The target is an AlpA family phage regulatory protein from *Comamonas*; the sequence shown may be one domain of it. The binder is a 93-residue minibinder made of helices. The structures here, and every gain, loss or neutral result, are computed estimates, not measurements.

Target sequence: MTDSKAPAVASTSVSQQASRAPVVNTFQSARPKAAASLLGVGVSTFWRWAKEREDFPKARKLSSSCTVFDVQELMAWRDAQAKQ

Starting design: SIYDKIKRALEYVLDNDPNIDVNTAIDLFVAAVDGALNASASSSSSSSSSSDAIDALKDRAIRKMSKRFGVDEDDVAELIMDELDAWLRRRAS

In silico complex, binder last:
Amino acid sequence: MTDSKAPAVASTSVSQQASRAPVVNTFQSARPKAAASLLGVGVSTFWRWAKEREDFPKARKLSSSCTVFDVQELMAWRDAQAKQ
Amino acid sequence: SIYDKIKRALEYVLDNDPNIDVNTAIDLFVAAVDGALNASASSSSSSSSSSDAIDALKDRAIRKMSKRFGVDEDDVAELIMDELDAWLRRRAS
């Protein structure tokens, strides 16, 4: 009784990369698209909140083409909004 | 500058139609986005929540422009958001 039970399929799964979340980052800045993703919104909604809400974290320009937000401030703001 | 790149890319696309002005092409782009918003929000009676729907269309347009013209999405969003906001405010007045 010989079965062709070769697990050759495993070699195809090599392109299956487990999305391993990075361990705690020491940096505290996020680009607008990444910052919006942290809040669960699109980048356009993120910028609208940044303009409309006085308590929203302020953008910081690192260069003429690099604008970031402080992640700790974003999370604190989100916690304040989510709290009942 | 990133603004110059977006403007040059729009001008390059407009080169296929020598009668189209750069400002007109931007208006047509925004109008297409606004038209898709209206079709999506047909069940809503008022546009009081239209800011969220417009934001969703802006995100789609930003992604499409970034991919088509090779400009970073964050740069496109920063440039286009001010122009789109000003344009929408003019229409509302």

In the starting model, the binder lays helices 3 and 4, and the loop between them, across a largely basic face of the target. On helix 3, Asp52 and Asp55 form salt bridges with the target's Arg48, Asp55 and Asp59 hydrogen-bond around target Thr45 and Ser44, and Lys58 rests against Ser44. In the loop, Asp72 pairs with target Arg31. At the start of helix 4, Glu73 pairs with target Lys33, while Asp74 pairs with Arg31 and hydrogen-bonds to the backbone of Lys33. Further along, Ala77 meets target Val43, Glu78 reaches Lys61, Thr67 and Trp47, Met81 covers Trp47 and Ser44, and Asp82 pairs with Lys51.

### Variant 1: K64R, D75E, D82N

The predicted outcome of K64R, D75E and D82N together is a gain in binding to the target, so all three are carried forward. Residue 64, on helix 3, has no steady target contact before or after. On helix 4, Asp75 lightly touches target Arg31 and Ser65, and Glu75 keeps only the touch on Ser65. Asn82 gives up Asp82's salt bridge with target Lys51, as expected for a neutral side chain. These contacts don't explain the gain, and the three mutations can't be separated.

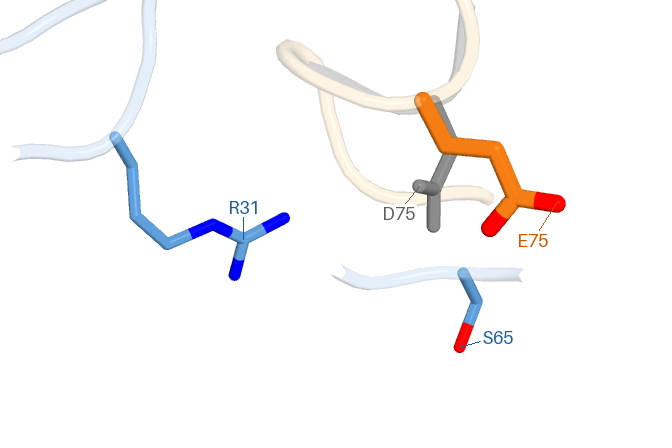
Close-up of D75E, with the old side chain in gray, the new one in orange and target residues Arg31 and Ser65 in blue. Each close-up shows one of several predicted models, with close polar atoms joined by dashes; the discussion ignores those that don't recur across predictions.

### Variant 2: S42A, S51Q, E83A

The affinity of the S42A, S51Q, E83A variant, set against the best design so far, is predicted to come out ahead, and the mutations are kept. Ser51, on helix 3, only grazes target Arg48, whereas Gln51 lies firmly against it. The longer side chain probably helps make that contact. Residues 42 (helix 2) and 83 (helix 4) have no steady target contact in either version, so any contribution from them would be indirect.

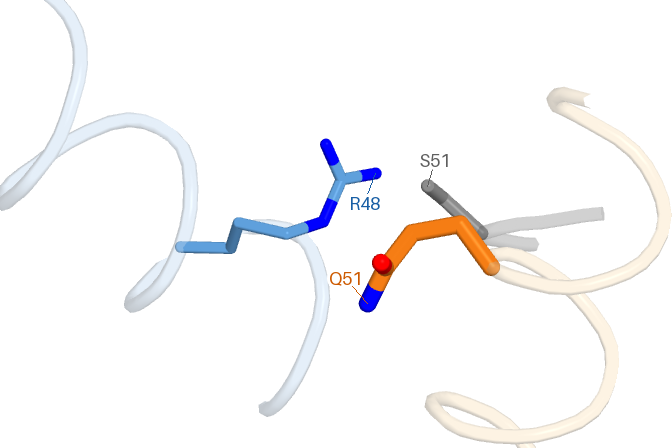
Close-up of S51Q beside target residue Arg48.

### Variant 3: K58M, D72N, D74S

Variant K58M, D72N, D74S, modelled against the target: a large loss in predicted affinity. The best design so far stays as it was. There, Lys58 on helix 3 rests against target Ser44, Asp72 in the loop pairs with target Arg31, and Asp74 on helix 4 pairs with Arg31, hydrogen-bonds to the backbone of Lys33 and touches Pro32. The variant isn't placed reliably, so its new contacts can't be read. A likely factor is the removal of two negative charges facing basic residues, though the mutations came together.

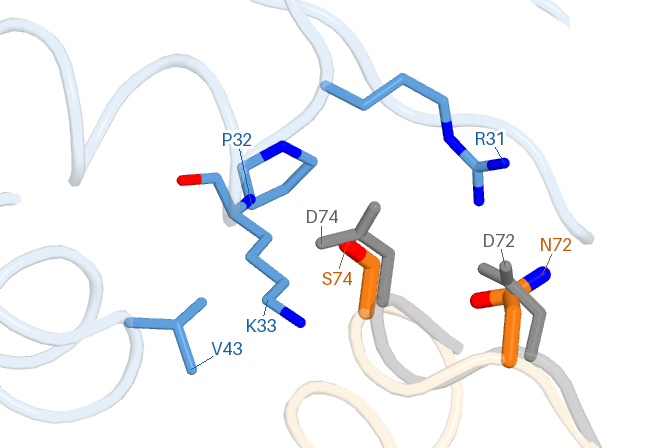
D74S and D72N laid onto the earlier design's pose, with target residues Arg31, Pro32, Lys33 and Val43.

### Variant 4: D55A, K58L, D74S

The thing to know about D55A, K58L and D74S is that together they are predicted to weaken the interaction with the target severely; none is kept. Asp55, on helix 3, holds a salt bridge with target Arg48 and a hydrogen bond to Thr45. Lys58 sits against Ser44, and Asp74 holds Arg31 and Lys33. Again the model settles on no dependable position for the variant. Alanine and serine carry no charge to replace the two aspartates, which plausibly contributes, but no single mutation can be blamed.

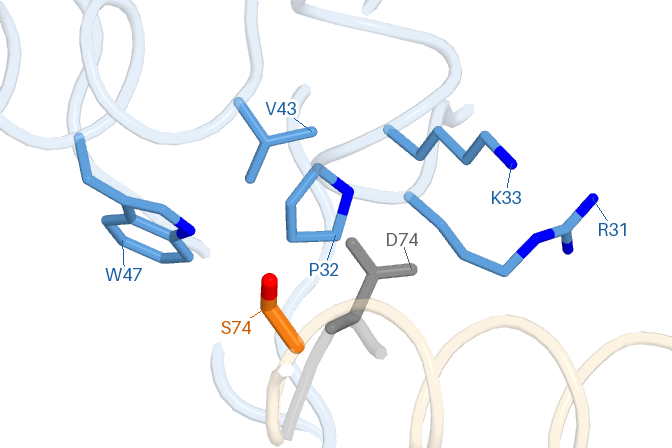
Close-up of D74S, with target residues Arg31, Pro32, Lys33, Val43 and Trp47.

### Variant 5: E78I

The predicted outcome of E78I is a large loss of binding to the target, and Glu78 stays. This mutation is alone, so the result belongs to it. Glu78, in the middle of helix 4, forms a salt bridge with target Lys61, hydrogen-bonds to Thr67 and lies against Trp47. Isoleucine could still offer a greasy surface to the tryptophan, but it can neither pair with the lysine nor hydrogen-bond through its side chain. That is the probable reason, although the variant's own pose is too uncertain to inspect.

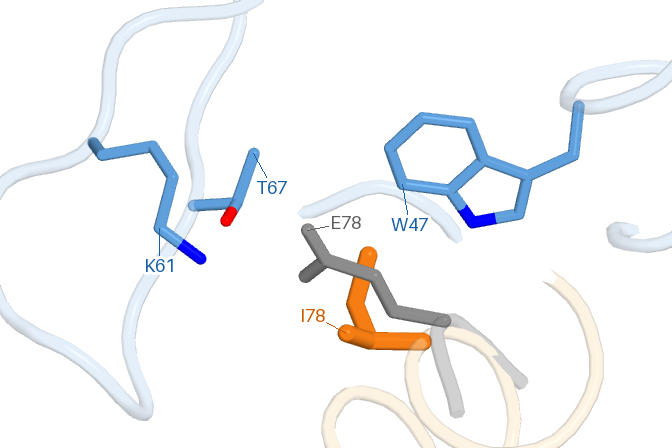
E78I laid onto the earlier design's pose, with target residues Trp47, Lys61 and Thr67.

### Variant 6: D59L

The affinity of the D59L variant, set against the best design so far, is predicted to come out far behind, so Asp59 is retained. Asp59, on helix 3, hydrogen-bonds to target Ser44, including its backbone. Leucine's side chain can't form hydrogen bonds, so losing these polar contacts probably accounts for much of the drop. The new pose is unreliable, and what leucine does instead is unknown.

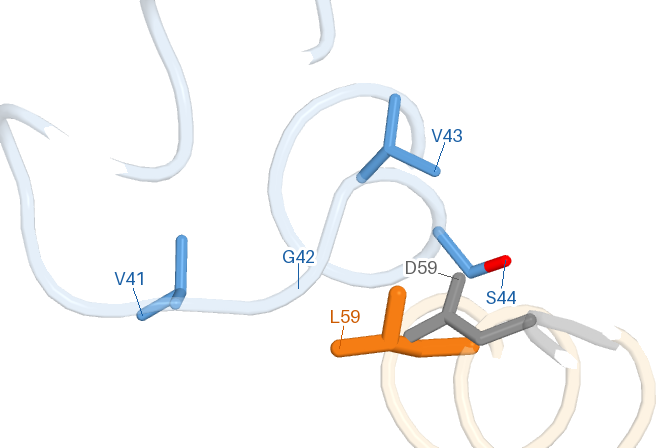
D59L laid onto the earlier design's pose, with target residues Val41, Gly42, Val43 and Ser44.

### Variant 7: M81L

Variant M81L, modelled against the target: a loss in predicted affinity. Met81 remains. On helix 4, it lies against target Trp47 and Lys51; Leu81 keeps the tryptophan but not the lysine. Elsewhere, Asp74 loses its packing against target Lys33, and Ala77 loses Val43. The branched leucine may fit this spot less well than the flexible methionine, with the neighbors shifting slightly as a result.

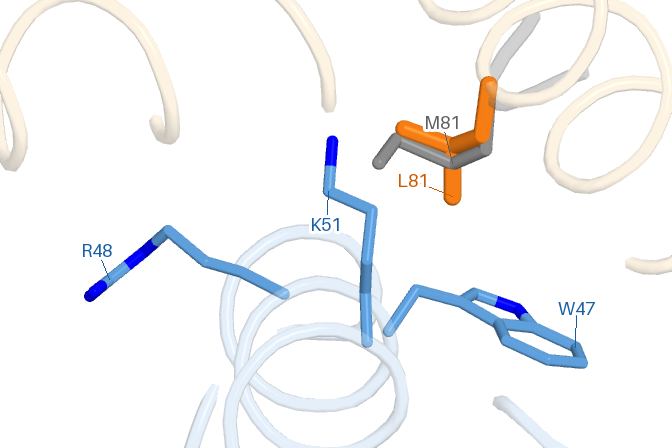
Close-up of M81L, with target residues Trp47, Arg48 and Lys51.

### Variant 8: V30A

The thing to know about V30A is that it is predicted to strengthen the interaction with the target, and it joins the best design so far. Residue 30 is on helix 2, away from the interface, with no steady target contact as valine or as alanine. The contacts therefore don't explain the gain. An indirect effect through the binder's own fold is possible, but nothing here shows it.

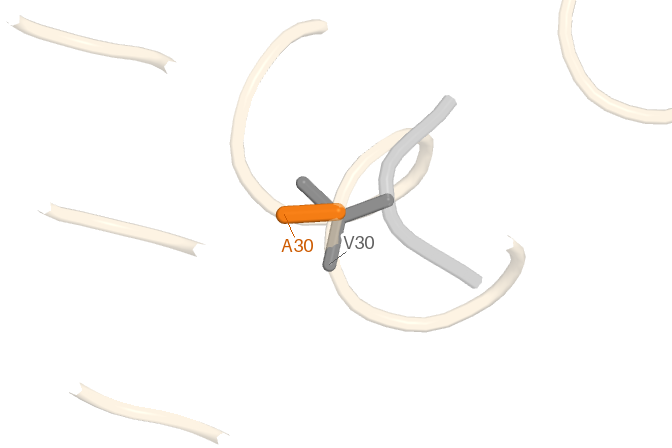
Close-up of V30A, where no target residue is near enough to be drawn.

### Variant 9: D72L, D74L, E75D

The predicted outcome of D72L, D74L and E75D together is a large loss of binding to the target, and all three are dropped. Asp72 and Asp74 both pair with target Arg31, and Asp74 also hydrogen-bonds to the backbone of Lys33. Glu75 makes only light contact with Arg31 and Ser65. No trustworthy pose emerges. Swapping two acids for greasy leucines beside basic residues is the likeliest problem, since E75D keeps its charge, but the test doesn't isolate any of them.

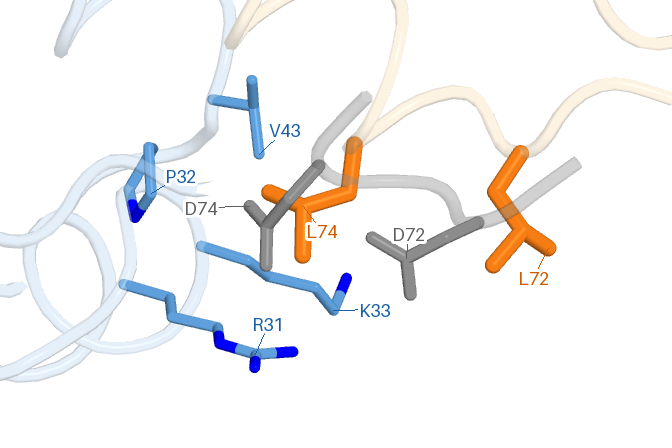
Close-up of D74L and D72L, with target residues Arg31, Pro32, Lys33 and Val43.

### Variant 10: K58M

The affinity of the K58M variant, set against the best design so far, is predicted to come out behind, so Lys58 stays. Here the mutation is alone. Lys58 sits against target Ser44, while Met58 makes only faint contact with it. Asp55 also loses its packing on Ser44, Ala77 loses Val43, and Asp85 loses a salt bridge with Lys51. Methionine lacks lysine's charge and polarity, which may suit this polar spot less well.

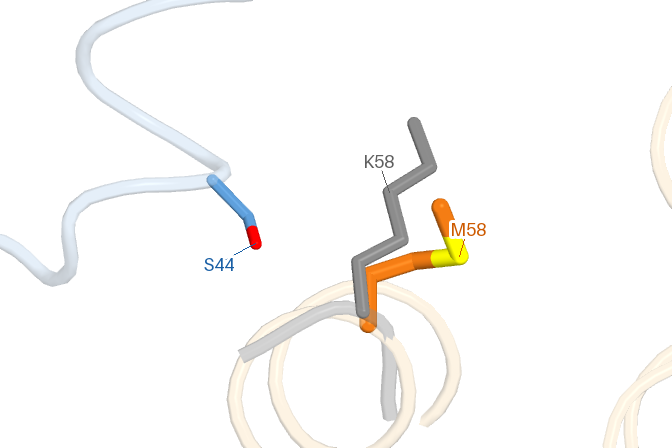
Close-up of K58M beside target residue Ser44.

### Variant 11: E11D, M81F, A83F

Variant E11D, M81F, A83F, modelled against the target: a large loss in predicted affinity. None is adopted. Phe81 covers target Trp47, as Met81 did, and adds Ser44, so more contact at this position doesn't bring a better result. Residues 11 (helix 1) and 83 (helix 4) have no steady target contact before or after. Asp55 loses its packing against Thr45. Two bulky aromatic rings on helix 4 may disturb the fit, but the mutations can't be told apart.

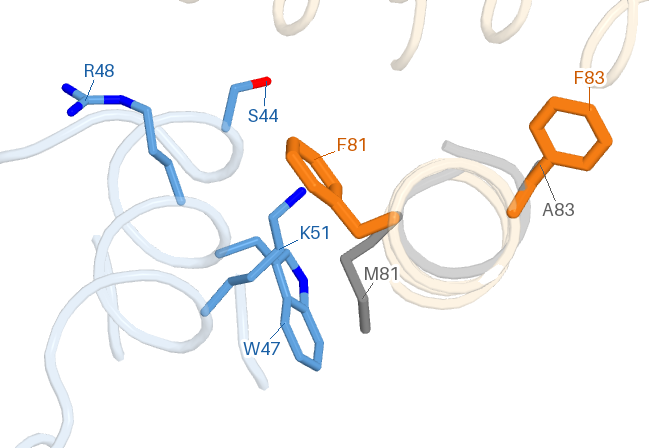
Close-up of M81F and A83F, with target residues Ser44, Trp47, Arg48 and Lys51.

### Variant 12: M81A

The thing to know about M81A is that it is predicted to strengthen the interaction with the target, and Ala81 is carried forward. The small side chain still touches target Trp47. Around it, Glu78 gains packing against Thr67 and Asn82 gains a hydrogen bond to Lys51, while Asp59 loses contact with Gly42 and Asp85 loses its salt bridge with Lys51. Less bulk at 81 may let the neighbors settle better, which would fit the poorer predictions for leucine and phenylalanine.

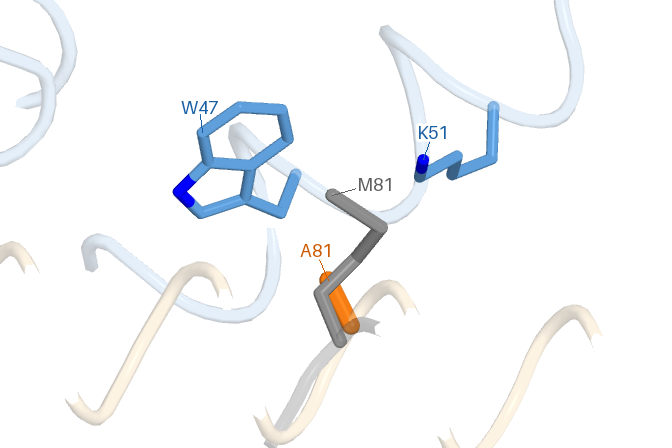
Close-up of M81A, with target residues Trp47 and Lys51.

### Variant 13: K58Q, K67R, A86E

The predicted outcome of K58Q, K67R and A86E together is a large loss of binding to the target, and the best design so far is unchanged. Gln58 still rests against target Ser44, as Lys58 does. Residues 67 (helix 3) and 86 (helix 4) have no steady target contact in either version. The one loss recorded is Asp55's packing on Ser44, which seems too little to explain so large a drop.

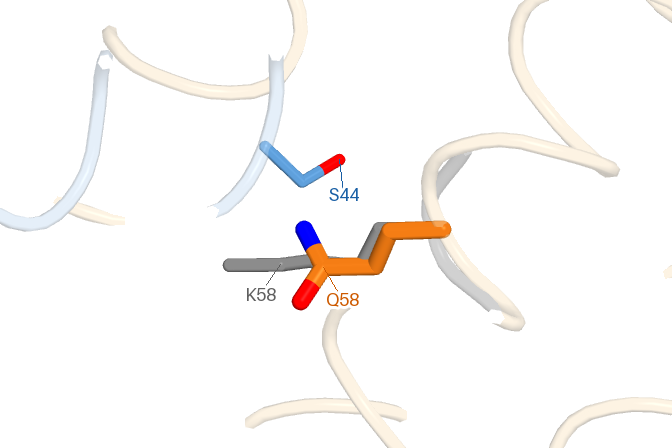
Close-up of K58Q beside target residue Ser44.

### Variant 14: F29V, S43A, F69H

The affinity of the F29V, S43A, F69H variant, set against the best design so far, is predicted to come out far behind, and none of the mutations is kept. Residues 29 (helix 2), 43 (loop) and 69 (helix 3) have no steady target contact before or after, so the interface offers no explanation. Replacing two large phenylalanines with a smaller and a more polar residue could upset the binder's own packing, but that is only an inference.

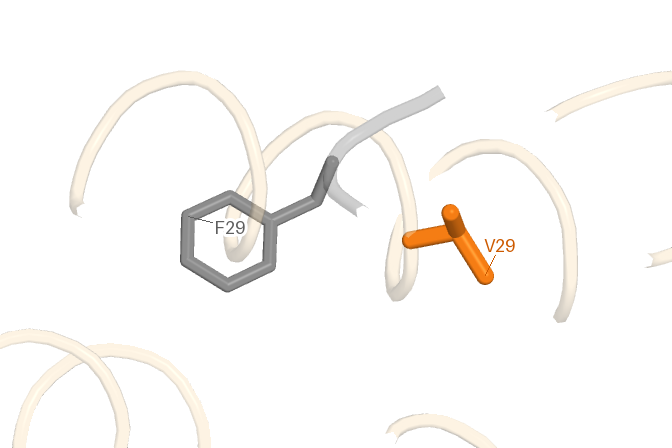
Close-up of F29V, where no target residue is near enough to be drawn.

### Variant 15: L10F, K58Q, M65L

Variant L10F, K58Q, M65L, modelled against the target: a loss in predicted affinity. All three are set aside. Gln58 again keeps lysine's contact with target Ser44. Residues 10 (helix 1) and 65 (helix 3) have no steady target contact in either form. The contacts don't explain the loss, and it can't be assigned to one mutation.

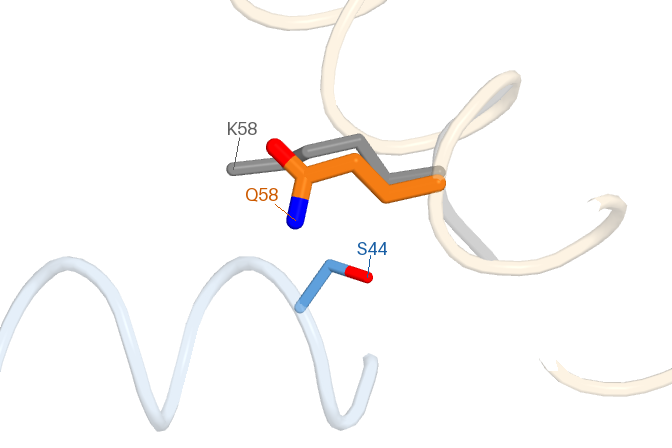
Close-up of K58Q, from the variant with L10F and M65L, beside target residue Ser44.

### Variant 16: K58M, D72N, E78R

The thing to know about K58M, D72N and E78R is that together they are predicted to weaken the interaction with the target severely; the best design so far stands. Asp72 pairs with target Arg31, and Glu78 with Lys61. Asparagine loses the first charge, and arginine reverses the second, setting positive against positive. That repulsion is a probable contributor, but the pose is unreliable and the effects are mixed.

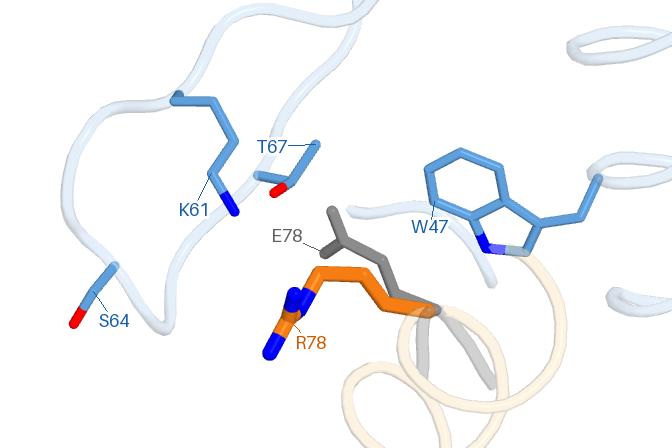
E78R laid onto the earlier design's pose, with target residues Trp47, Lys61, Ser64 and Thr67.

### Variant 17: K67R, A81Q, W87R

The predicted outcome of K67R, A81Q and W87R together is a loss of binding to the target, so Ala81 stays. Gln81 still touches target Trp47, but Glu78 loses its packing on Thr67 and Asn82 its hydrogen bond to Lys51, the same two contacts that appeared with M81A. The larger glutamine may crowd them. Residues 67 and 87 have no steady target contact, yet their share in the loss remains open.

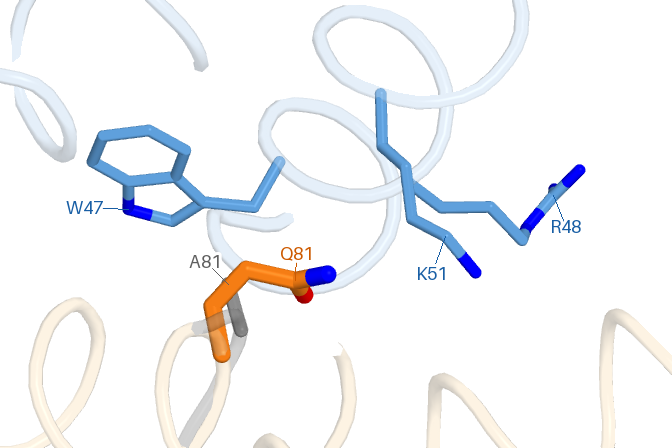
Close-up of A81Q, with target residues Trp47, Arg48 and Lys51.

### Variant 18: D55L, A77Q, E78A

The affinity of the D55L, A77Q, E78A variant, set against the best design so far, is predicted to come out far behind, and it is not adopted. Asp55 pairs with target Arg48 and hydrogen-bonds to Thr45, Ala77 lies against Val43, and Glu78 holds Lys61 and Thr67. Losing two acids that face basic residues probably hurts, though no dependable pose shows what replaces them, and A77Q may contribute too.

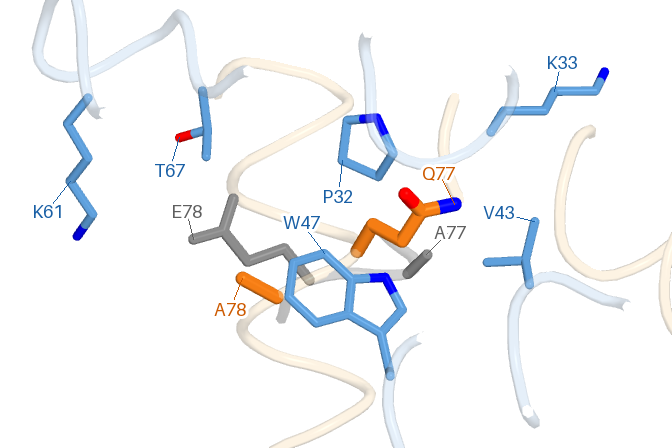
Close-up of E78A and A77Q, with target residues Pro32, Lys33, Val43, Trp47, Lys61 and Thr67.

### The final design

The overall best is the M81A variant, which also carries V30A, S42A, S51Q, K64R, D75E, D82N and E83A. It is predicted to bind far better than the starting design, with a confidently modelled interface.

Final design: SIYDKIKRALEYVLDNDPNIDVNTAIDLFAAAVDGALNASAASSSSSSSSQDAIDALKDRAIRRMSKRFGVDEDEVAELIANALDAWLRRRAS

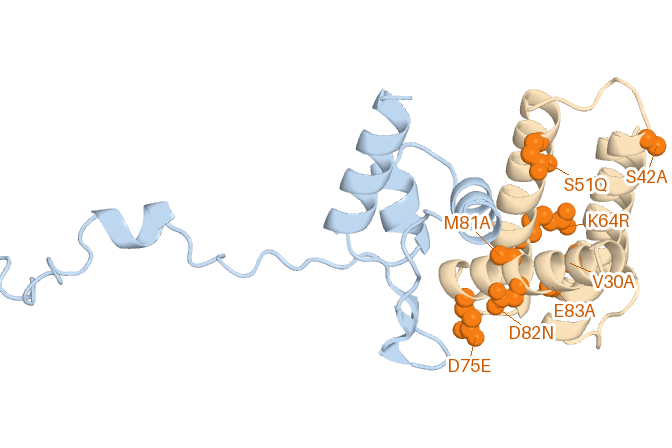
The whole final complex, with the target in pale blue, the binder in pale orange and the side chains that differ from the start as orange spheres.

### What this target wants from a binder

The predictions favor acidic side chains facing the target's basic patch. Glu78 is the clearest case: it serves Lys61 and Thr67, and isoleucine alone is expected to cost a great deal. Asp59 is similarly supported by a single mutation, and needs to hydrogen-bond around Ser44. Asp55, Asp72 and Asp74 face Arg48, Arg31 and Lys33; every variant that neutralizes any of them does far worse, but always alongside other mutations. Not every acid is essential: D82N sits in an improved variant, and Asn82 later reaches Lys51 by a hydrogen bond.

At 58, lysine is favored over methionine; glutamine appears only in losing combinations, so its own effect is unclear. At 81, against Trp47, small alanine is favored over methionine, and methionine over leucine, while phenylalanine and glutamine look poor in mixed variants. A longer polar residue at 51, touching Arg48, is promising but unisolated.

The predictions advise against greasy or positive replacements for the key acids, and against added bulk at 81. They also advise care away from the interface, where V30A helps and the combined F29V, S43A and F69H hurt, without target contacts to explain either.